# Designing an antibody Fv against enamine deaminase RidA

The target is the bacterial enamine deaminase RidA: MPWEDQYGYAQAVQVGDTIYVSGQLSHDDKGNMVGPAKLDASGRIADHANMEVQMRQTYANAKKILARFGASLADVVEEVLYVTDMETAFAAAGPVRKEAYGSQKPKVASTILVTPRLALPTQLIEIKFVAKV

The starting Fv, numbered sequentially along each chain: VH: DVQLQESGPSLVKPSQTLSLTCSVTGDSEFFPYWSWIRKFPGNRLEYMGYVFSDDSSYYNPSLKSRISITRDTSKNQYYLDLNSVTTEDTATYYCANLVYGYWGQGTLVTVSA VL: DIVLTQSPATLSVTPGNSVSLSCRASQSVPISLHWYQQKSHESPRLLIKYGKYRVSGIPSRFRGRGRGTRFRLSINSVETEDFGMYFCQQYNNGRYTFGGGTKLEIK

Folding the sequences together gives this model.
Amino acid sequence: MPWEDQYGYAQAVQVGDTIYVSGQLSHDDKGNMVGPAKLDASGRIADHANMEVQMRQTYANAKKILARFGASLADVVEEVLYVTDMETAFAAAGPVRKEAYGSQKPKVASTILVTPRLALPTQLIEIKFVAKV
Amino acid sequence: DVQLQESGPSLVKPSQTLSLTCSVTGDSEFFPYWSWIRKFPGNRLEYMGYVFSDDSSYYNPSLKSRISITRDTSKNQYYLDLNSVTTEDTATYYCANLVYGYWGQGTLVTVSA
Amino acid sequence: DIVLTQSPATLSVTPGNSVSLSCRASQSVPISLHWYQQKSHESPRLLIKYGKYRVSGIPSRFRGRGRGTRFRLSINSVETEDFGMYFCQQYNNGRYTFGGGTKLEIK
């Protein structure tokens, strides 16, 4: 498709020295969400227990995408964390981000905010990344 | 899966340096560091410290003058050196990653004359 | 550093009864407190993360609650396999600390 050739990979686009990574979530290699949230009877998120599991997988997926461009999480300069619950997300972000970036003080401009809902009903987190190579 | 194994001497004399090795096998590429923890007789746990792949580190202030944690990335091994040991350093020593809940089996080190 | 104080130091219980273990932090740790079980000659096992979330495979008789500076671990209908040490643990500013532990033993 012409638009696919124009944008490269569906999950990321490189323009010059900058890689714009589409919002990542916790999908596995088969496209299934790792750690889907439990839903209540109305189909809404019942609890946020899997926030940490989804966050870890999201960083792992970003690492895989960046590797396709010869880049790594070390090249990330900006991230935005879209979460469904601040308390569980903030508690997990400290240790998970240090592990993901391999540093006690990740050198990444970071924003975290709460949103009522993400694209999938069981989704707790999505992260947007920008990398410079 | 990730597997951890501590190795080193089970007996060390007072004033010597205690040196232990943590060997990590399996898919550990996402875990750029491992911690050392020890359990004293009487069942108290003490977090000792870690080192990250960027050479950043944390050492428990109570051990800071005596402890060194290093690594050899080519062997996927992490090392604990604890200088000037006394009988108070008798403990079971663990390597672990506390974020993911991976622990080695632990190795008992006795400090005795 | 943040000091975690666990009480009681020893808790004697008859199997089938319920118990509650306490962990108090010297400073607030919002929900960043975790519970471990360690049986004799075994490595610690993570039970509860973030005050209340059971790790996969942990029986439902283990329940955590609390936030800030005061946390509790409850074990409903204690089984013989539950005897051993229980530790709370926190993470703050790249620093991990453990509580002094509670020994759960048969009455």
């Amino acid at each position: 498709m012409p638009w696919e050739d124009q944008y490269g990979y569906a999950q990321a686009v490189q323009v010059g020295d900058t890689i714009y990574v589409s919002g990542q979530l916790s999908h596995d290699d088969k496209g299934n969400m790792v750690g889907p949230a439990k839903l209540d009877a109305s189909g809404r998120i019942a609890d946020h227990a899997n926030m940490e599991v989804q966050m870890r997988q999201t960083y792992a997926n970003a690492k895989k995408i960046l590797a396709r461009f010869g880049a790594s999480l070390a090249d990330v300069v900006e991230e935005v964390l879209y979460v469904t619950d601040m308390e569980t997300a903030f508690a997990a972000a400290g240790p998970v981000r240090k592990e993901a970036y391999g540093s006690q003080k990740p050198k990444v401009a970071s924003t975290i905010l709460v949103t009522p809902r993400l694209a999938l009903p069981t989704q707790l987190i999505e992260i947007k990344f920008v990398a410079k190579v | 899966d990730v597997q951890l194994q501590e190795s080193g001497p089970s007996l060390v004399k007072p004033s010597q340096t205690l040196s232990l090795t943590c060997s990590v096998t399996g898919d550990s590429e996402f875990f750029p560091y491992w911690s050392w923890i020890r359990k004293f007789p009487g069942n108290r746990l003490e977090y000792m410290g870690y080192v990250f792949s960027d050479d950043s580190s944390y050492y428990n202030p109570s051990l800071k003058s005596r402890i060194s944690i290093t690594r050899d990335t080519s062997k996927n091994q992490y090392y604990l050196d604890l200088n000037s040991v006394t009988t108070e350093d008798t403990a079971t020593y663990y390597c672990a990653n506390l974020v993911y809940g991976y622990w080695g089996q632990g190795t008992l080190v006795t400090v005795s004359a | 550093d943040i000091v975690l104080t666990q009480s009681p130091a020893t808790l004697s219980v008859t199997p089938g009864n319920s118990v509650s273990l306490s962990c108090r932090a010297s400073q607030s740790v919002p929900i960043s407190l975790h519970w471990y079980q360690q049986k004799s000659h075994e490595s610690p096992r993570l039970l509860i993360k973030y005050g209340k979330y059971r790790v996969s495979g942990i029986p439902s008789r283990f329940r955590g609650r609390g936030r800030g500076t005061r946390f509790r671990l409850s074990i409903n209908s204690v089984e013989t396999e539950d005897f051993g040490m229980y530790f709370c643990q926190q993470y703050n500013n790249g620093r991990y600390t453990f509580g002094g532990g509670t020994k759960l033993e048969i009455k």

The structures and binding effects described here are inferred by computation, and none has been observed experimentally.

## CDR-H2 and the target's Gln104 loop

What happens when H:tyrosine 50, in the binder's CDR-H2, is mutated to valine?

The mutation is predicted to strengthen binding greatly, and this design becomes the running best. H:Tyr50 packs against and hydrogen-bonds to Gln104 (target residues have no prefix; H: and L: mark the binder's heavy and light chains). Valine makes no lasting contact, but backbone hydrogen bonds appear from H:Tyr33 to Glu99 and from H:Ser53 to Gly102, and H:Tyr33 settles against Gly102. Meanwhile, H:Tyr100 loses its bond to Arg56 and its packing with Glu99. Removing the bulky ring may let the neighboring loops sit closer to the target.

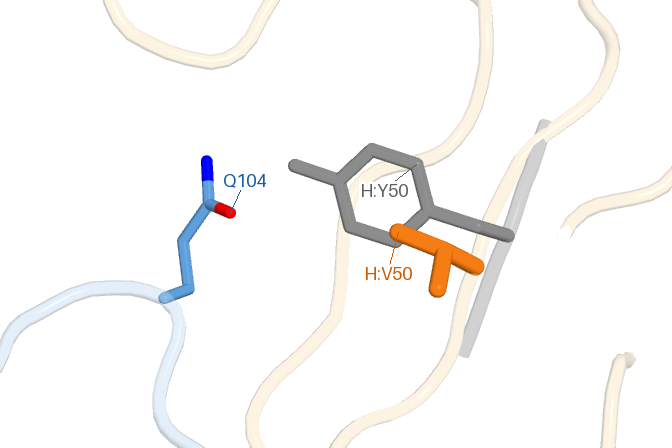
H:tyrosine 50 to valine beside Gln104, with the old side chain gray, the new one orange and the target blue. The close-ups each come from a single predicted structure, whose polar contacts are dashed; a bond that most other predictions lack is treated as absent in the text.

## The light chain and the target's helices

How does the design fare with L:tyrosine 50 to arginine in CDR-L2 and L:glycine 94 to glutamate in CDR-L3?

The pair is predicted to be very harmful and is discarded. L:Tyr50 hydrogen-bonds to Glu52 and covers Ala91 and Ala92, whereas L:Gly94 only grazes Lys98 and Gln104. The mutant cannot be placed reliably on the target, so its contacts are unknown. Arginine may suit the alanine patch poorly, but either mutation could be responsible.

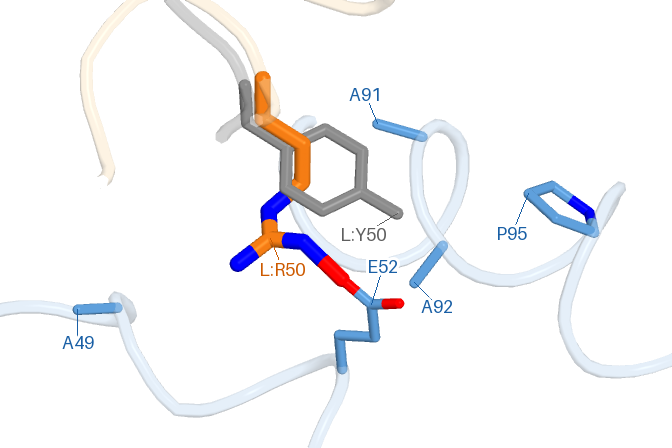
L:tyrosine 50 to arginine, with target Ala49, Glu52, Ala91, Ala92 and Pro95.

What does L:tyrosine 91 to arginine do in CDR-L3?

It is predicted to weaken binding, so tyrosine stays. The ring lies against Gly94 and Pro95 and hydrogen-bonds to Lys98. Arginine holds none of these contacts, and H:Tyr33 loses its backbone bond to Glu99. A positive charge near Lys98 is plausibly unfavorable.

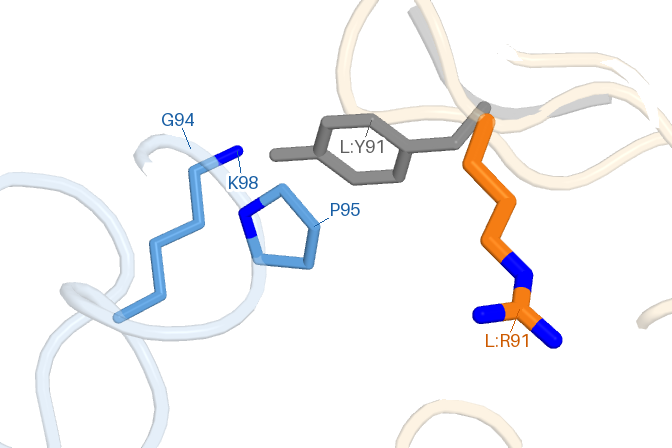
L:tyrosine 91 to arginine, with target Gly94, Pro95 and Lys98.

## CDR-H1 and CDR-H3 around Glu99

What follows from H:proline 32 to leucine in CDR-H1, together with L:asparagine 93 to serine in CDR-L3?

Predicted binding is about the same, and the running best stands. Leucine packs against Glu99, which proline only brushes, while serine gives up faint contacts with Lys98 and Gln104. Glu99 also loses hydrogen bonds to H:Asn97 and the H:Tyr33 backbone, which may cancel the added packing.

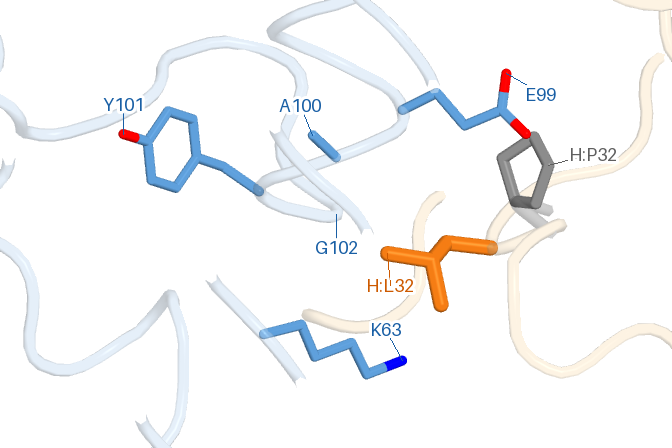
H:proline 32 to leucine, with target Lys63 and Glu99 through Gly102.

How does H:valine 99 to leucine, in CDR-H3, affect the design?

This mutation is predicted to be helpful and joins the running best. Valine touches Pro95, Val96 and Glu99; leucine keeps those partners and also reaches Glu52 and Arg56. The longer aliphatic side chain appears to fill the space between these helical residues better, outweighing the loss of the H:Tyr33 backbone bond to Glu99.

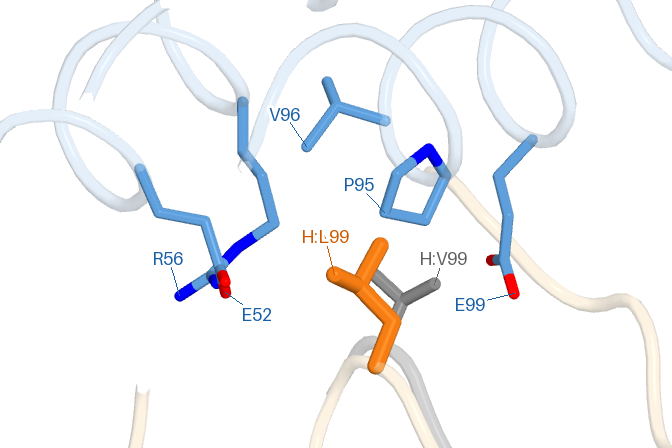
H:valine 99 to leucine, among target Glu52, Arg56, Pro95, Val96 and Glu99.

## Aromatic side chains across the interface

What is the effect of H:phenylalanine 31 to lysine in CDR-H1 with L:tyrosine 53 to methionine in CDR-L2?

The combination is predicted to be harmless but brings no gain, and is not kept. Lysine loses the phenylalanine's packing against Glu99 and Ala100. Methionine retains Ala49 but lets go of His48 and Thr88. The H:Tyr33 backbone bond to Glu99 returns, so either it compensates or these rings contribute little.

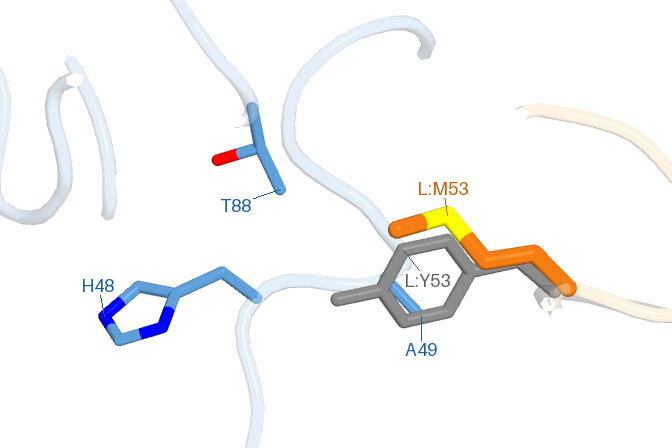
L:tyrosine 53 to methionine, with target His48, Ala49 and Thr88.

What about L:tyrosine 91 to serine?

Modelled binding hardly changes, leaving the running best in place. Like arginine, serine loses the contacts with Gly94, Pro95 and Lys98. This suggests that arginine's penalty comes from its charge or bulk more than from the missing ring, although the two designs also differ at H:99.

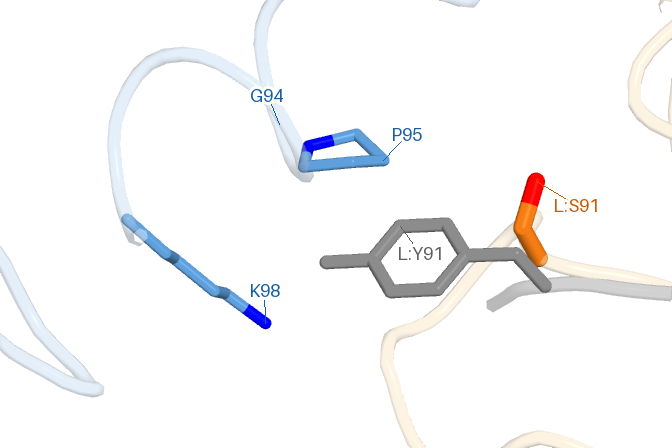
L:tyrosine 91 to serine, with target Gly94, Pro95 and Lys98.

## The heavy-chain loops from Arg56 to Gln104

Where does H:serine 56 to proline in CDR-H2, combined with H:leucine 99 to tyrosine, leave the design?

Together they are predicted to weaken binding severely, and both are dropped. H:Ser56 hydrogen-bonds to the Gln104 backbone, and H:Leu99 nestles among helical residues. No dependable bound arrangement emerges for the mutant. Proline lacks the hydroxyl and restricts the backbone, while tyrosine may be too large for the leucine's space; their effects cannot be separated.

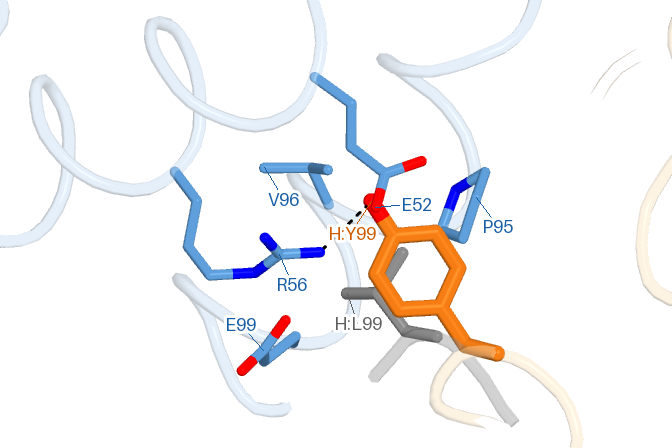
H:leucine 99 to tyrosine, among target Glu52, Arg56, Pro95, Val96 and Glu99.

What comes of H:tyrosine 33 to glutamine in CDR-H1 and H:tyrosine 58 to serine in CDR-H2?

The pair is predicted to be neutral and is not carried forward. Glutamine packs against Glu99 and adds a hydrogen bond to it, but loses the ring's contact with Gly102. Serine meets Gln104 more closely than tyrosine does. Elsewhere, H:Pro32 gains contact with Glu99 and H:Leu99 loses Glu52, so the small changes seem to balance.

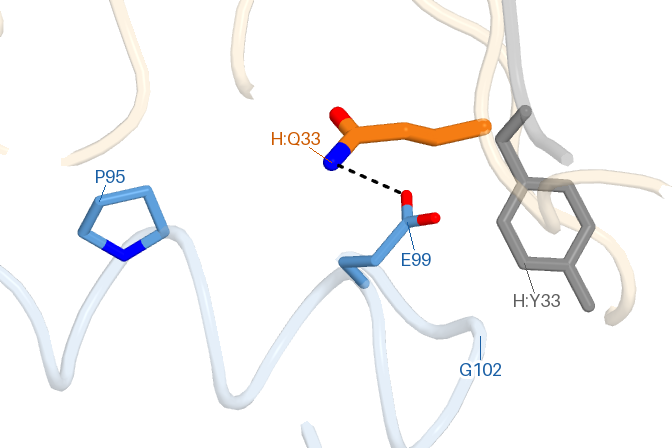
H:tyrosine 33 to glutamine, with target Pro95, Glu99 and Gly102.

How does a design with H:tyrosine 58 to aspartate and H:leucine 99 to proline compare?

This combination is predicted to be harmful, and the running best is unchanged. Aspartate packs against Gln104, but proline only skims Glu52, Arg56 and Pro95 and loses Val96 and Glu99. H:Tyr100 gains a hydrogen bond to Arg56, while H:Ser53 trades its bond to the Gly102 backbone for packing. The lost leucine contacts are a likely cause, though neither mutation is tested alone.

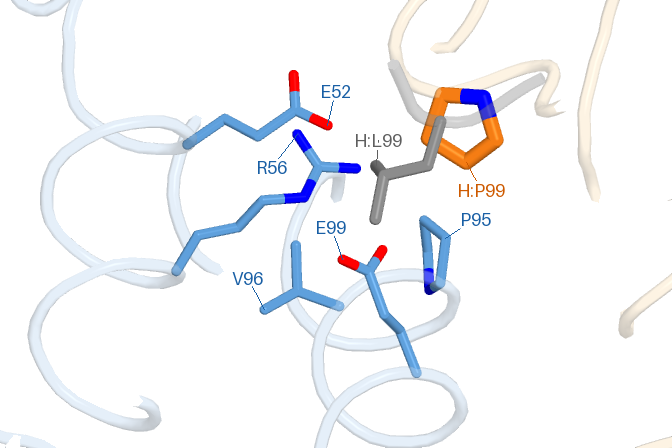
H:leucine 99 to proline, among target Glu52, Arg56, Pro95, Val96 and Glu99.

What happens in CDR-H1 with H:proline 32 to asparagine and H:tyrosine 33 to serine?

These mutations are predicted to strengthen binding, and both enter the running best. Beforehand, proline has no stable contact and tyrosine rests against Glu99 and Gly102. Now asparagine takes over that packing, and both new residues hydrogen-bond to Glu99 through backbone and side chain, with asparagine reaching the target's backbone. Small polar residues suit a glutamate, and replacing proline frees a backbone NH. This network apparently outweighs the lost bonds from H:Ser53 to the Gly102 backbone and from L:Tyr91 to Lys98. The credit belongs to the pair.

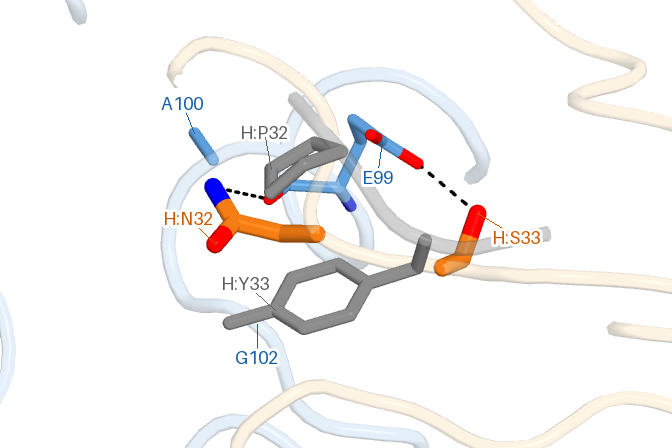
H:proline 32 to asparagine and H:tyrosine 33 to serine, with target Glu99, Ala100 and Gly102.

What does H:tyrosine 100 to arginine do in CDR-H3?

It is predicted to leave binding much as it is, and tyrosine is retained. The ring lies against Arg56 and Glu99. Arginine keeps only the Arg56 contact and brings two positive charges together. The contacts do not explain why this carries no clear cost.

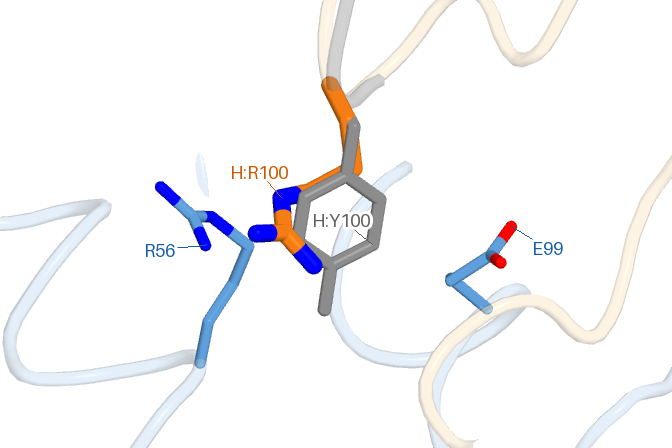
H:tyrosine 100 to arginine, with target Arg56 and Glu99.

## The rim near Lys98 and Gln104

How does the design respond to H:phenylalanine 31 to isoleucine with L:glycine 94 to aspartate?

Expected binding stays level, so neither mutation is adopted. Isoleucine, like phenylalanine here, just grazes Glu99. Aspartate turns glycine's glancing contacts into a salt bridge with Lys98 and a hydrogen bond to Gln104. The cost of stripping water from these groups may offset the new bonds.

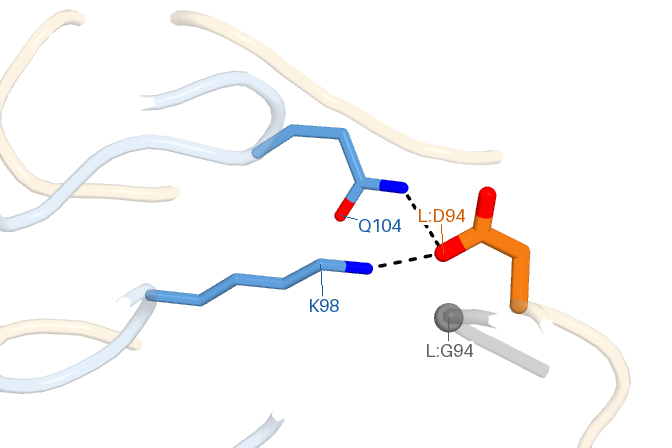
L:glycine 94 to aspartate, with target Lys98 and Gln104.

What is the effect of H:tyrosine 58 to leucine?

The mutation is predicted to be harmless, without displacing the running best. Leucine packs against Gln104, which tyrosine scarcely reaches. Serine and aspartate make that contact too, in designs that also show no gain, so it probably matters little.

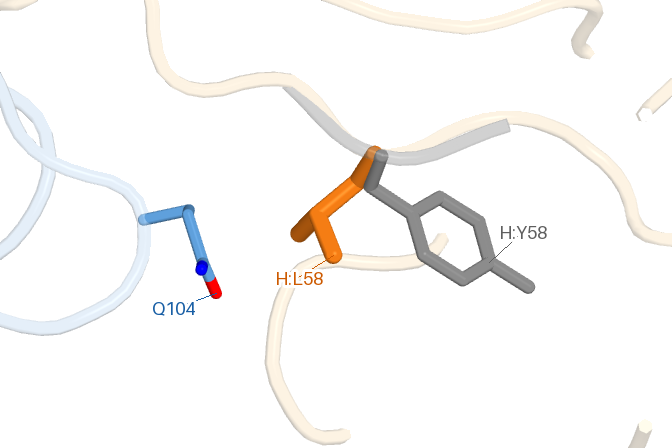
H:tyrosine 58 to leucine, beside target Gln104.

## The whole interface

The best design overall carries H:tyrosine 50 to valine, H:valine 99 to leucine, H:proline 32 to asparagine and H:tyrosine 33 to serine. It is predicted to bind far more strongly than the starting Fv, and its interface is modelled with confidence.

Its sequence: VH: DVQLQESGPSLVKPSQTLSLTCSVTGDSEFFNSWSWIRKFPGNRLEYMGVVFSDDSSYYNPSLKSRISITRDTSKNQYYLDLNSVTTEDTATYYCANLLYGYWGQGTLVTVSA VL: DIVLTQSPATLSVTPGNSVSLSCRASQSVPISLHWYQQKSHESPRLLIKYGKYRVSGIPSRFRGRGRGTRFRLSINSVETEDFGMYFCQQYNNGRYTFGGGTKLEIK

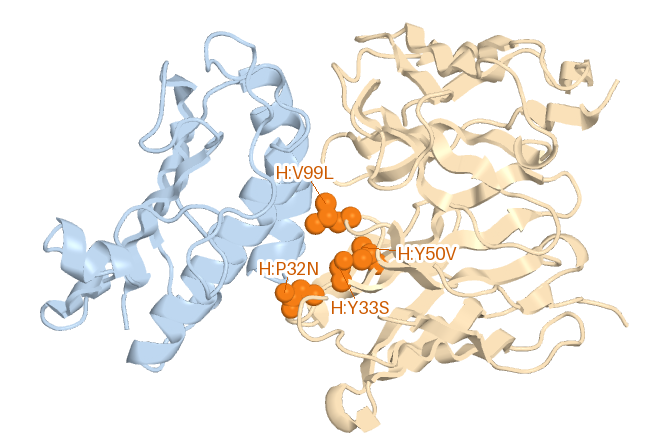
The final complex, with the target pale blue, the binder pale orange and side chains that differ from the start as orange spheres.

The predictions favor a binder that surrounds the target's Glu99 with small hydrogen-bonding residues, here H:Asn32, H:Ser33 and H:Asn97. They favor leucine at H:99, reaching from Val96 to Glu52 and Arg56, and compact valine over tyrosine at H:50. The loop from Gly102 to Gln104 is held by the ring of H:Phe52 and by hydrogen bonds from H:Ser53, H:Asp54 and H:Ser56.

On the light chain, the models retain aromatic L:Tyr50 over Glu52, Ala91 and Ala92, and hydrophobic L:Ile31 against Glu87, Thr88 and Ala91. Salt bridges link L:Lys49 to Glu52 and L:Arg67 to Glu87. None of these residues is tested alone.

Positions H:31, H:58, H:100 and L:53 appear to tolerate some change, and extra contacts at the rim bring no clear predicted benefit. The predictions argue against arginine at L:91. With less certainty, because the evidence comes from paired mutations, they also disfavor tyrosine or proline at H:99, proline at H:56 and arginine at L:50.